# Nanobody changes at the surface of a DUF6894 domain-containing protein

The nanobody covers one helix face of its target, a DUF6894 domain-containing protein, along with the strand and loop leading into that helix. The surface mixes hydrophobic and charged side chains.

Target sequence: MPRYHFDLVDSKTVADEGGAELPDDIMALDVAEEIARRLLAERPELRNRHFSILVTNEEGEEIGKVPLDVLH

Starting nanobody: EVQLVESGGRLVRTGGSLRLSCAASGFTDDIFFTGWFRQAPGKEREVVAAIGGSGRHTWHADSVKGRFTISRDNAKNTVYLQMNSLKPEDTAVYYCAATFPYSFSLDAIDYWGQGTQVTVSS

A model of the two together, with the target as the first chain:
Amino acid sequence: MPRYHFDLVDSKTVADEGGAELPDDIMALDVAEEIARRLLAERPELRNRHFSILVTNEEGEEIGKVPLDVLH
Amino acid sequence: EVQLVESGGRLVRTGGSLRLSCAASGFTDDIFFTGWFRQAPGKEREVVAAIGGSGRHTWHADSVKGRFTISRDNAKNTVYLQMNSLKPEDTAVYYCAATFPYSFSLDAIDYWGQGTQVTVSS
Repeated sequence: MPRYHFDLVDSKTVADEGGAELPDDIMALDVAEEIARRLLAERPELRNRHFSILVTNEEGEEIGKVPLDVLH
Repeated sequence: EVQLVESGGRLVRTGGSLRLSCAASGFTDDIFFTGWFRQAPGKEREVVAAIGGSGRHTWHADSVKGRFTISRDNAKNTVYLQMNSLKPEDTAVYYCAATFPYSFSLDAIDYWGQGTQVTVSS
């Protein structure tokens, strides 16, 4: 299965949240949404700070970003 | 502790149908990824279907597309594999596996069931 990496990012910050082998890009974005949800639950101070989970593939290409602040 | 228990495997004839269940017990609120895998005699284990933690996204291997459907019942913490139009080459031990966000290993899925045997006779 293809490998994906997940980073917590804003305009200045990158923090590695790990990686996983997942079957496709759509599943990787679904996993990133779960990472974002859990991270916000554990660290509510990240709310409204413009953080996202950045998803990249093994080649370093951006698959997408999942904002932590998806609803208001 | 999370445990995964597969059930539903049995002997069926070619063209038959079967539904496998993967019941999660213990702590199950945060499963990121659930996959069905199979291992035929003398072959490596392969992924056949997967469903994301949200339940909105599914994936199926080309060899089973149109015949197998993965689904999840969040109320029962159970993932299903509906298997239709079964062929002898579908004969294998079927495993479910699940991954949690903070237990990711770059090389492994975190939890595996013990497997359920599916045998498709001609």

Residues are numbered sequentially along each chain, not by an antibody scheme. At the start, binder Phe32, Phe33 and Phe104 share a patch that includes target Leu22, Met27, Val31 and Ile35, while binder Trp59 rests on target Pro23 and Asp24. All structures and outcomes are computational predictions, with no experimental test behind them. Each step is compared with the working design, the best one found up to that point.

## 1. F32Q + S105Y

F32Q + S105Y is computed to be unfavorable, and the starting sequence remains the working design. In CDR1, Phe32 lies against target Val31, Glu34 and Ile35, while Ser105 in CDR3 grazes target Gly19. The variant cannot be placed reliably, so lost aromatic packing and crowding by tyrosine are only possible explanations.

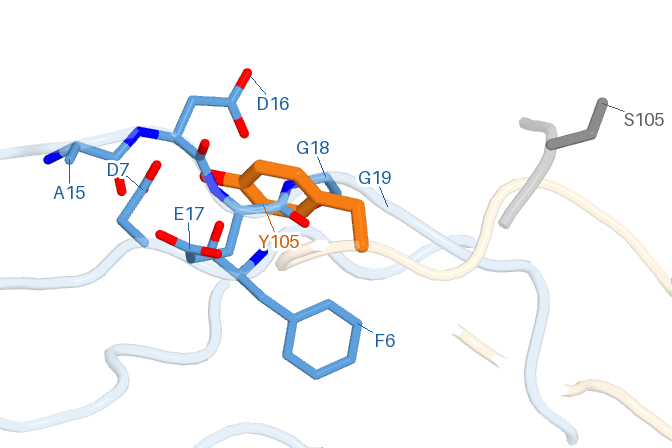
S105Y laid onto the earlier pose near target Glu17, Gly18 and Gly19, with the old side chain gray, the new one orange and target residues blue. Each close-up shows one of several predicted models, with close polar atoms joined by dashes; the discussion ignores those that don't recur across predictions.

## 2. G52N + G55S

The CDR2 pair G52N + G55S is computed to be favorable and enters the working design. Gly52 only brushes target Met27 and Asp30, whereas Asn52 hydrogen-bonds to that aspartate, a natural partner for an amide. Ser55, like the glycine before it, has no stable contact. The pose shifts, with binder Phe33 gaining target Val31 and binder Phe32 losing target Ile35. The new bond plausibly helps, though neither change is tested alone.

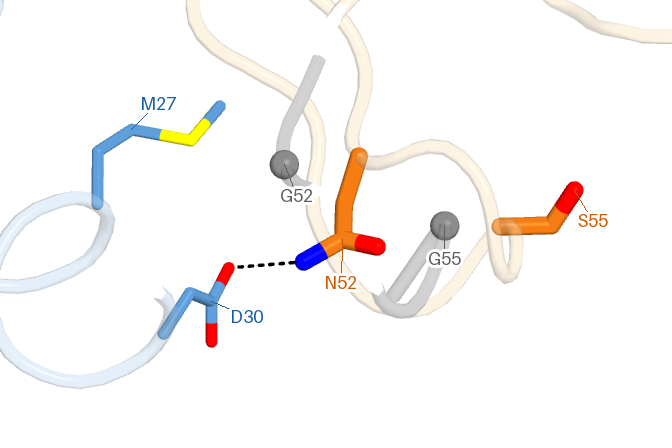
G52N + G55S with target Met27 and Asp30.

## 3. I51F + W59R

I51F + W59R, also in CDR2, is computed to be strongly unfavorable and is dropped. Ile51 has only a marginal contact with target Met27, but Trp59 covers target Pro23 and Asp24. No dependable pose emerges. Aromatic rings stack well on proline, so losing the tryptophan may be costly, although added bulk at position 51 could contribute.

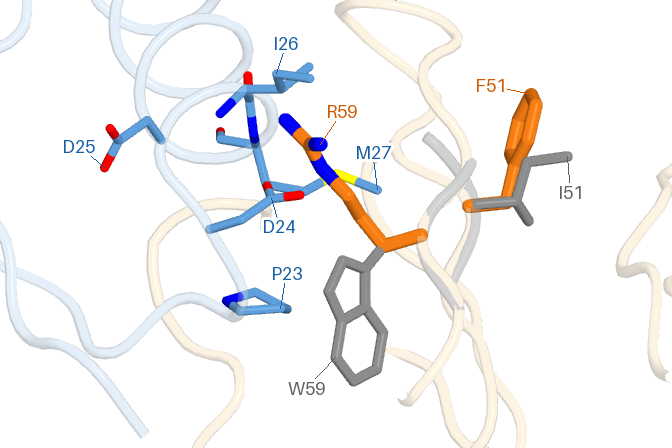
I51F + W59R laid onto the earlier pose, with target Pro23, Asp24 and Met27.

## 4. F33L + F100V

The computed effect of F33L + F100V is neutral, leaving the working design as it is. Phe33 in CDR1 touches target Leu22, Met27 and Val31; the smaller leucine keeps only Met27. In CDR3, Val100 grazes target Arg38, where Phe100 has no stable contact. Binder Arg56 loses its salt bridge to target Glu33, but new contacts with target Ala20, Met27 and Asp30 may offset the losses.

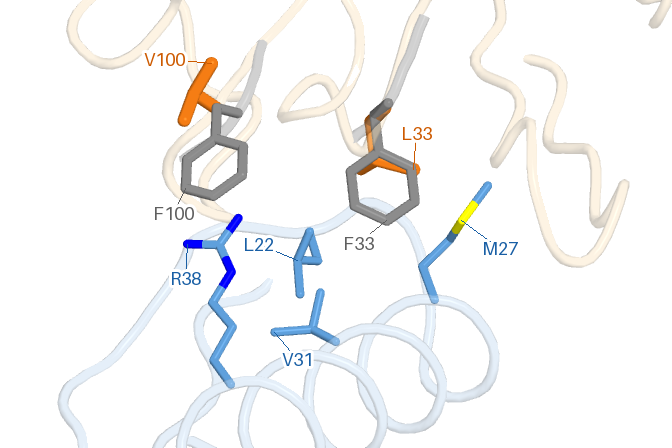
F33L + F100V with target Leu22, Met27, Val31 and Arg38.

## 5. S103H + S105K

In CDR3, S103H + S105K is computed to be unfavorable and is not kept. Ser103 has no stable contact at this stage, and Ser105 just reaches target Glu21. Lysine could in principle pair with that glutamate, but the variant has no reliable placement. Larger side chains may fit poorly beside the target strand.

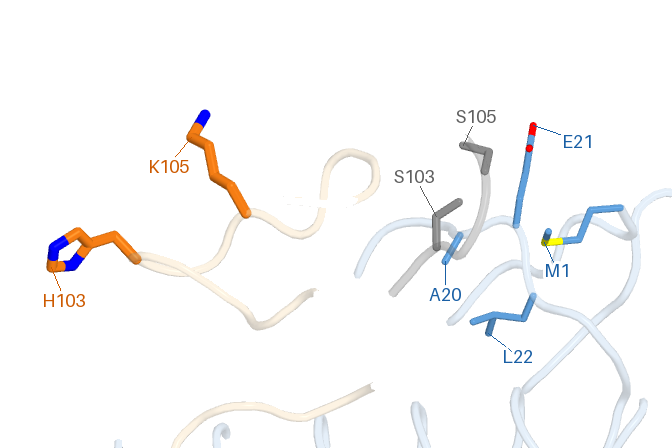
S103H + S105K laid onto the earlier pose beside target Ala20, Glu21 and Leu22.

## 6. G53K + S54R

G53K + S54R is computed to be favorable, and both changes are carried forward. Neither original CDR2 residue holds a target contact, nor does Lys53. Arg54 forms a salt bridge with target Glu34, which may outweigh its closeness to the positive target Arg37. Binder Ser55 gains a hydrogen bond to target Asp30, and binder Tyr102 adds packing on target Glu34 and a hydrogen bond to target Arg38. The bridge from binder Arg56 to target Glu33 is lost.

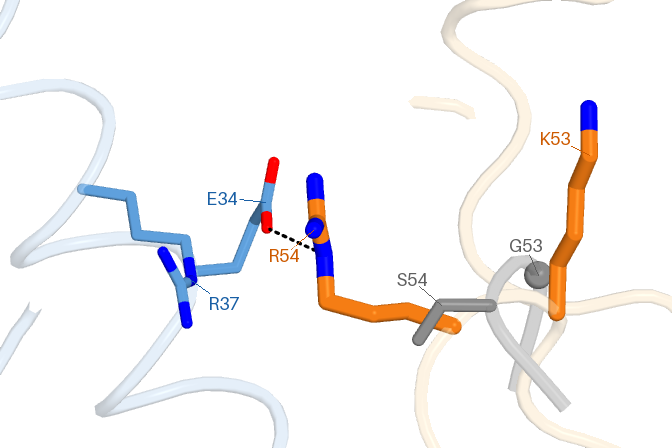
G53K + S54R with target Glu34 and Arg37.

## 7. R54V + Y102V

R54V + Y102V is computed to be unfavorable and is discarded. Val54 cannot form the salt bridge to target Glu34. In CDR3, Tyr102 spans target Val31, Glu34, Ile35 and Arg38 and hydrogen-bonds to the last, whereas Val102 reaches only Val31. Both valines appear too short and too nonpolar to replace these helix contacts.

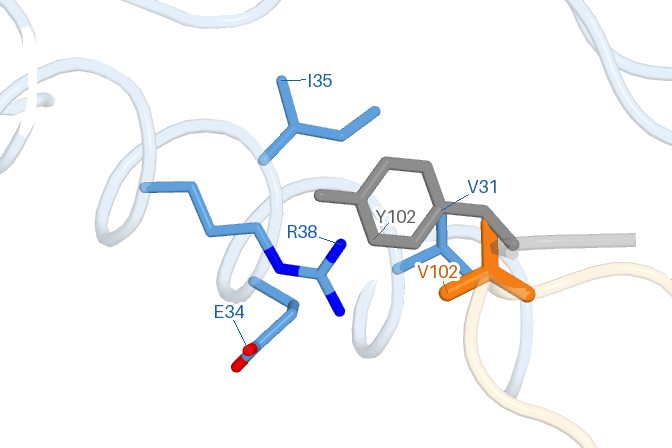
Y102V with target Val31, Glu34, Ile35 and Arg38.

## 8. F32I + S105R

An unfavorable result is computed for F32I + S105R, so the working design stands. Phe32 contacts target Asp30, Val31 and Glu34, of which Ile32 retains only Glu34. Arg105 keeps serine's packing on target Glu21 and adds a salt bridge, but approaches the like-charged target Arg3. Binder Phe33 and Tyr102 also shed contacts, suggesting that the new bridge does not repay the lost packing.

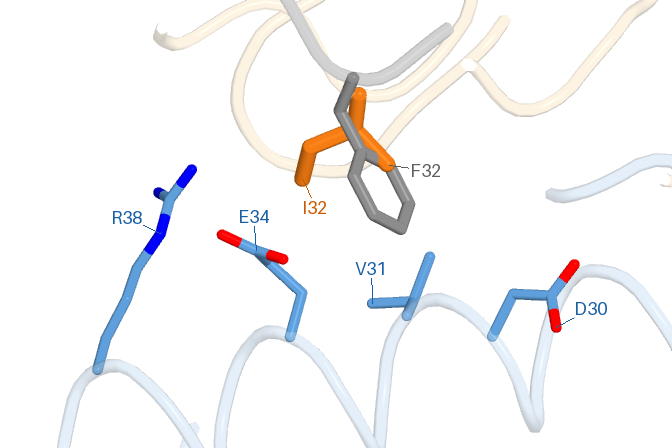
F32I with target Asp30, Val31, Glu34 and Arg38.

## 9. R54S + S55G

R54S + S55G, which restores two starting residues, is computed to be unfavorable and is rejected. Arg54's salt bridge to target Glu34 and Ser55's hydrogen bond to target Asp30 both disappear, while binder His57 gains a hydrogen bond to target Asp24. The result suggests that pairing CDR2 with the helix carboxylates matters, without separating the two positions.

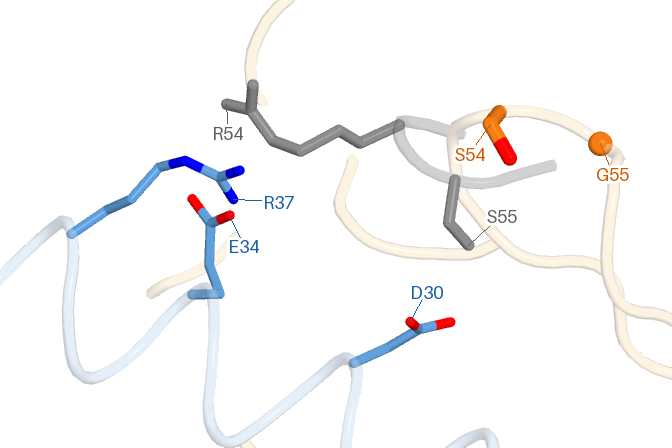
R54S + S55G with target Asp30, Glu34 and Arg37.

## 10. D30R + S105D

D30R + S105D is computed to be roughly neutral and is not adopted. The binder's own Asp30, in CDR1, only skims target Arg38, and arginine there brings like charges together. Asp105 keeps serine's packing on target Glu21, again beside a like charge. Binder Pro101 gains contact with target Arg38 as binder Tyr102 loses it. These contacts do not explain the absence of a penalty.

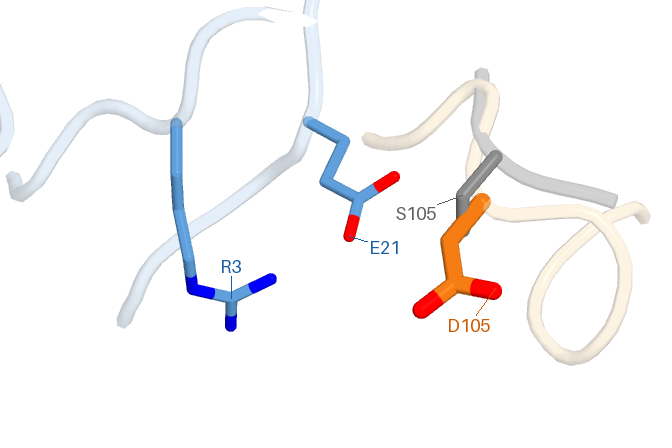
S105D with target Arg3 and Glu21.

## 11. F33Y + W59L

The pair F33Y + W59L is computed to be strongly unfavorable and is set aside. In the working design, Phe33 sits on target Leu22, Met27 and Val31, and Trp59 on target Pro23 and Asp24. The variant yields no trustworthy pose. A hydroxyl may be hard to bury in the nonpolar patch, and leucine offers the target loop less surface than tryptophan.

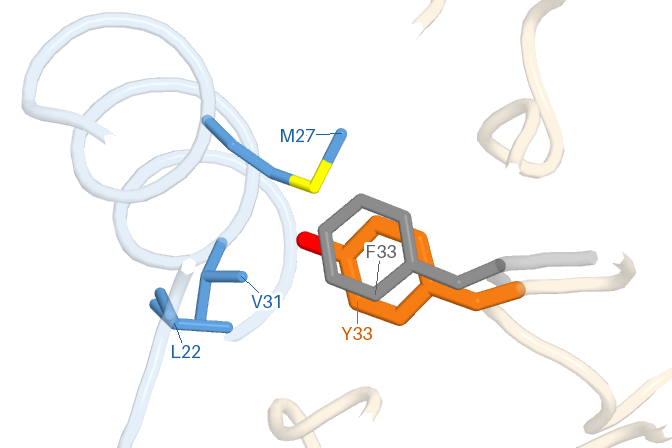
F33Y with target Leu22, Met27 and Val31.

## 12. F33R + W59Y

At the same positions, F33R + W59Y is computed to be strongly unfavorable and is dropped. The same contacts are at stake, and the placement is again uncertain. Arginine would bring charge into a hydrophobic patch, while tyrosine may not match tryptophan's coverage. Either change could be responsible.

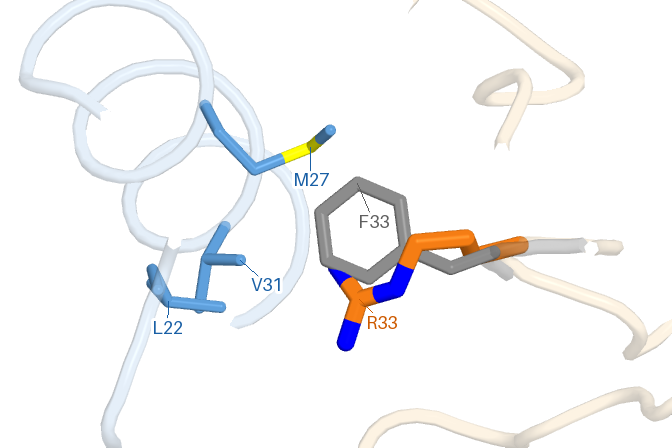
F33R with target Leu22, Met27 and Val31.

## 13. R56G + F100V

R56G + F100V makes little computed difference, and the working design is unchanged. Neither arginine nor glycine at CDR2 position 56 holds a target contact. Phe100 by now lies against target Arg38, a contact that valine gives up, and binder Tyr102 loses its packing on target Glu34 and its hydrogen bond to target Arg38. Neither replaced side chain appears essential.

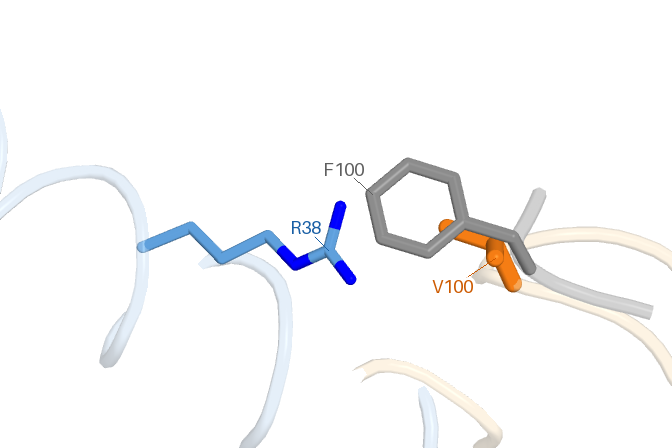
F100V with target Arg38.

## 14. F100V + P101G

F100V + P101G is computed to be favorable and joins the working design. Val100 only grazes target Arg38, where Phe100 packs, and position 101 has no stable contact before or after. The gains lie elsewhere: binder Ser103 packs against target Glu21, binder Ser105 hydrogen-bonds to it, and binder Arg54 leans on target Arg37. Binder Phe32 loses target Asp30. Because F100V also occurs in two neutral pairs, glycine may be letting CDR3 settle against the strand, though P101G is never tested alone.

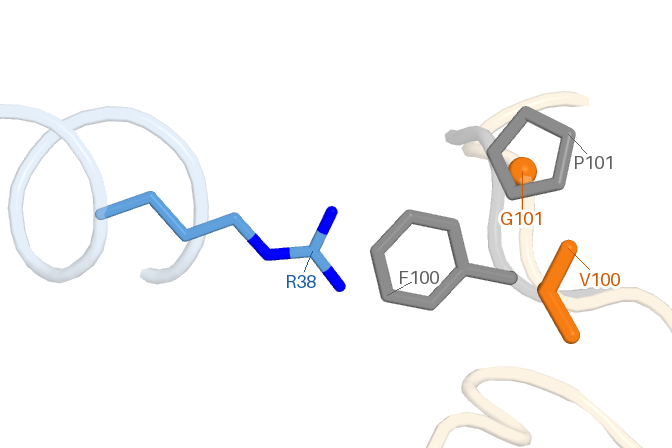
F100V + P101G with target Arg38.

## 15. S103M + S105L

A strongly unfavorable effect is computed for S103M + S105L, and the serines stay. Both lie against target Glu21 and hydrogen-bond to it, Ser103 through the target's backbone. The variant cannot be positioned with confidence. Its larger, nonpolar side chains probably forfeit those bonds and crowd the strand.

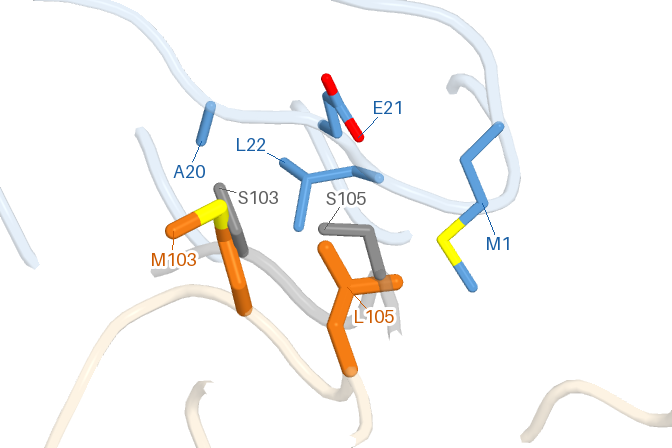
S103M + S105L with target Ala20, Glu21 and Leu22.

## 16. F32K + Y102T

F32K + Y102T is computed to be strongly unfavorable and is discarded. Phe32 and Tyr102 both cover target Val31 and Glu34, with the tyrosine extending to target Ile35 and Arg38. No credible pose is found, but replacing both rings with a charged and a short polar residue would presumably leave this helix face poorly covered.

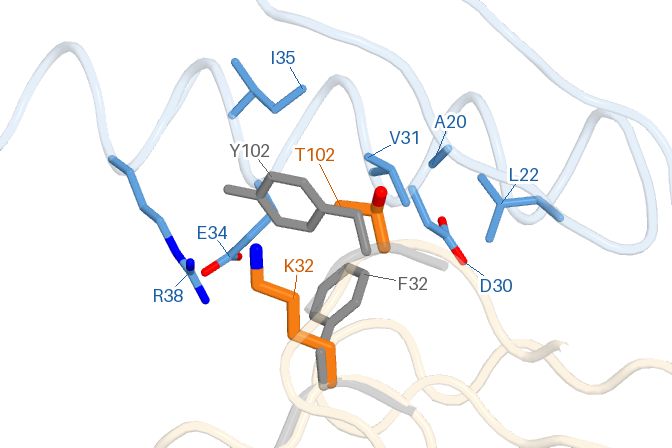
F32K + Y102T laid onto the earlier pose, with target Val31, Glu34, Ile35 and Arg38.

## 17. S103A + F104L

The CDR3 pair S103A + F104L is computed to be unfavorable and is not retained. Ala103 touches target Ala20 but lacks the hydroxyl for bonding to the backbone of target Glu21. Leu104 keeps phenylalanine's backbone hydrogen bond to that glutamate and adds packing on target Met1 and Pro23. Binder Ser105 also loses its hydrogen bond, so extra nonpolar contact seems a poor exchange for polar bonds to the strand.

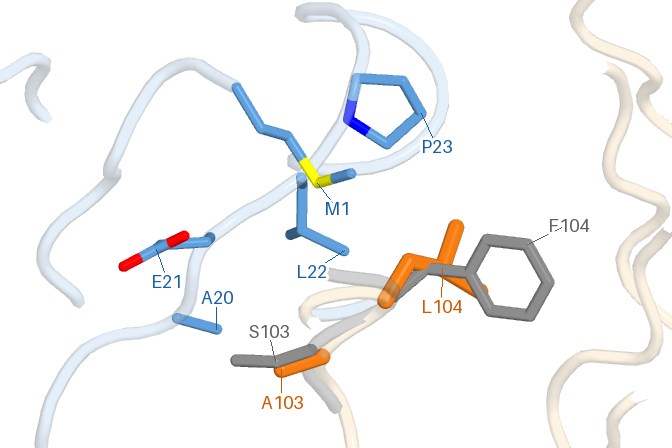
S103A + F104L with target Met1, Ala20, Glu21 and Pro23.

## 18. W59I + F104I

W59I + F104I is computed to be strongly unfavorable and is rejected. Ile59 contacts target Pro23 and Met27 in place of Pro23 and Asp24. Ile104 reaches target Met1 but loses the backbone bond to target Glu21. Binder Phe33 loses target Val31, and binder framework residue Val47 loses target Met1. Gains that include a salt bridge from binder Lys53 to target Glu34 apparently fail to compensate.

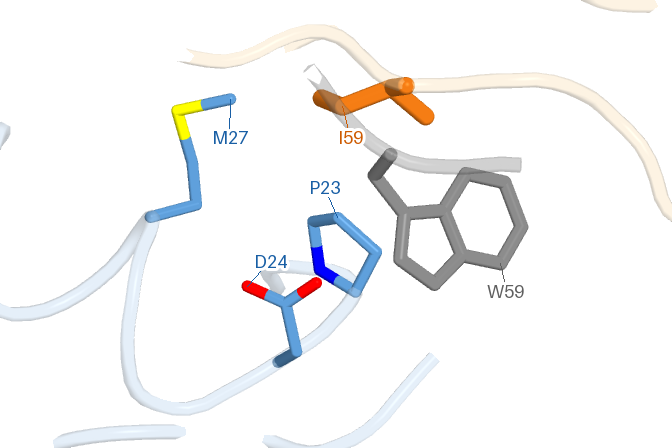
W59I with target Pro23, Asp24 and Met27.

## 19. F33M + S103D

F33M + S103D is computed to be about neutral and is not carried forward. Met33 keeps target Leu22 and Met27 and trades Val31 for Pro23. Asp103 preserves the hydrogen bond to the backbone of target Glu21 and packs against target Ala20. Binder Asn52 and His57 exchange their hydrogen bonds to target Asp30 for packing on target Met27. Each replacement seems to preserve the basic chemistry of its site.

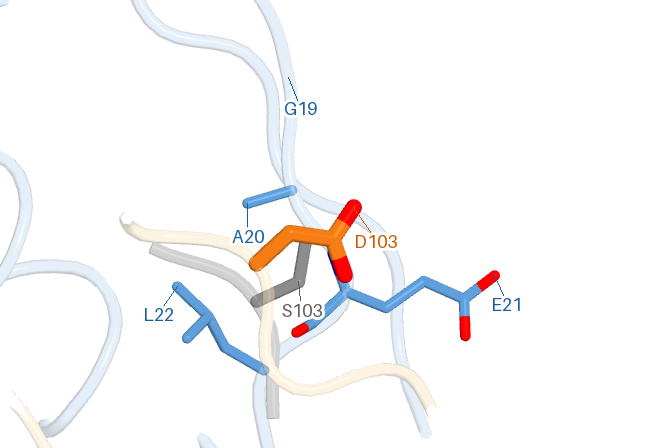
S103D with target Gly19, Ala20, Glu21 and Leu22.

## The resulting design

The best design is that of step 14, carrying G52N + G53K + S54R + G55S + F100V + P101G. It is computed to be far more favorable than the start, and its interface is predicted with moderate confidence.

Final sequence: EVQLVESGGRLVRTGGSLRLSCAASGFTDDIFFTGWFRQAPGKEREVVAAINKRSRHTWHADSVKGRFTISRDNAKNTVYLQMNSLKPEDTAVYYCAATVGYSFSLDAIDYWGQGTQVTVSS

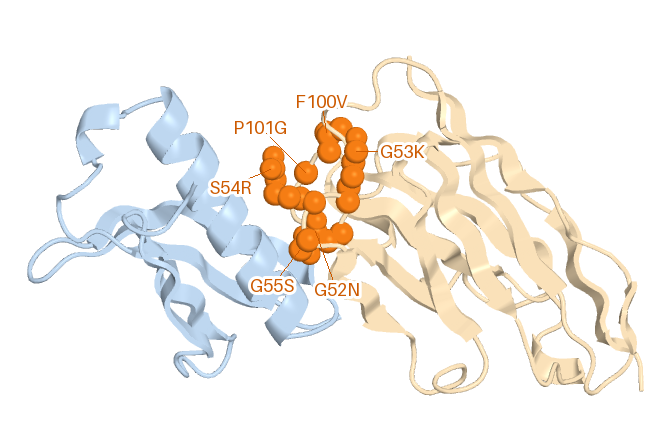
The whole final complex, with the target pale blue, the binder pale orange and side chains that differ from the start as orange spheres.

## What the predictions favor

Since all changes come in pairs, the preferences of single positions are inferred. The predictions favor aromatic cover from binder Phe32 and Tyr102 on the helix around target Val31, and from binder Trp59 on target Pro23 and Asp24. Every pair that replaces Trp59 is strongly unfavorable. Binder position 33 suits a nonpolar residue facing target Met27, with leucine and methionine tolerated in place of phenylalanine.

Around this core, the predictions favor hydrogen-bond donors at binder positions 52 and 55 for target Asp30, and arginine at 54 for target Glu34. Along the strand, they favor small polar residues at binder positions 103 and 105, with Phe104 holding its backbone bond to target Glu21, perhaps helped by the preceding Val100 and Gly101. They weigh against removing the rings at binder positions 32, 59 and 102, stripping CDR2 of its polar contacts, and placing bulky side chains at 103 or 105.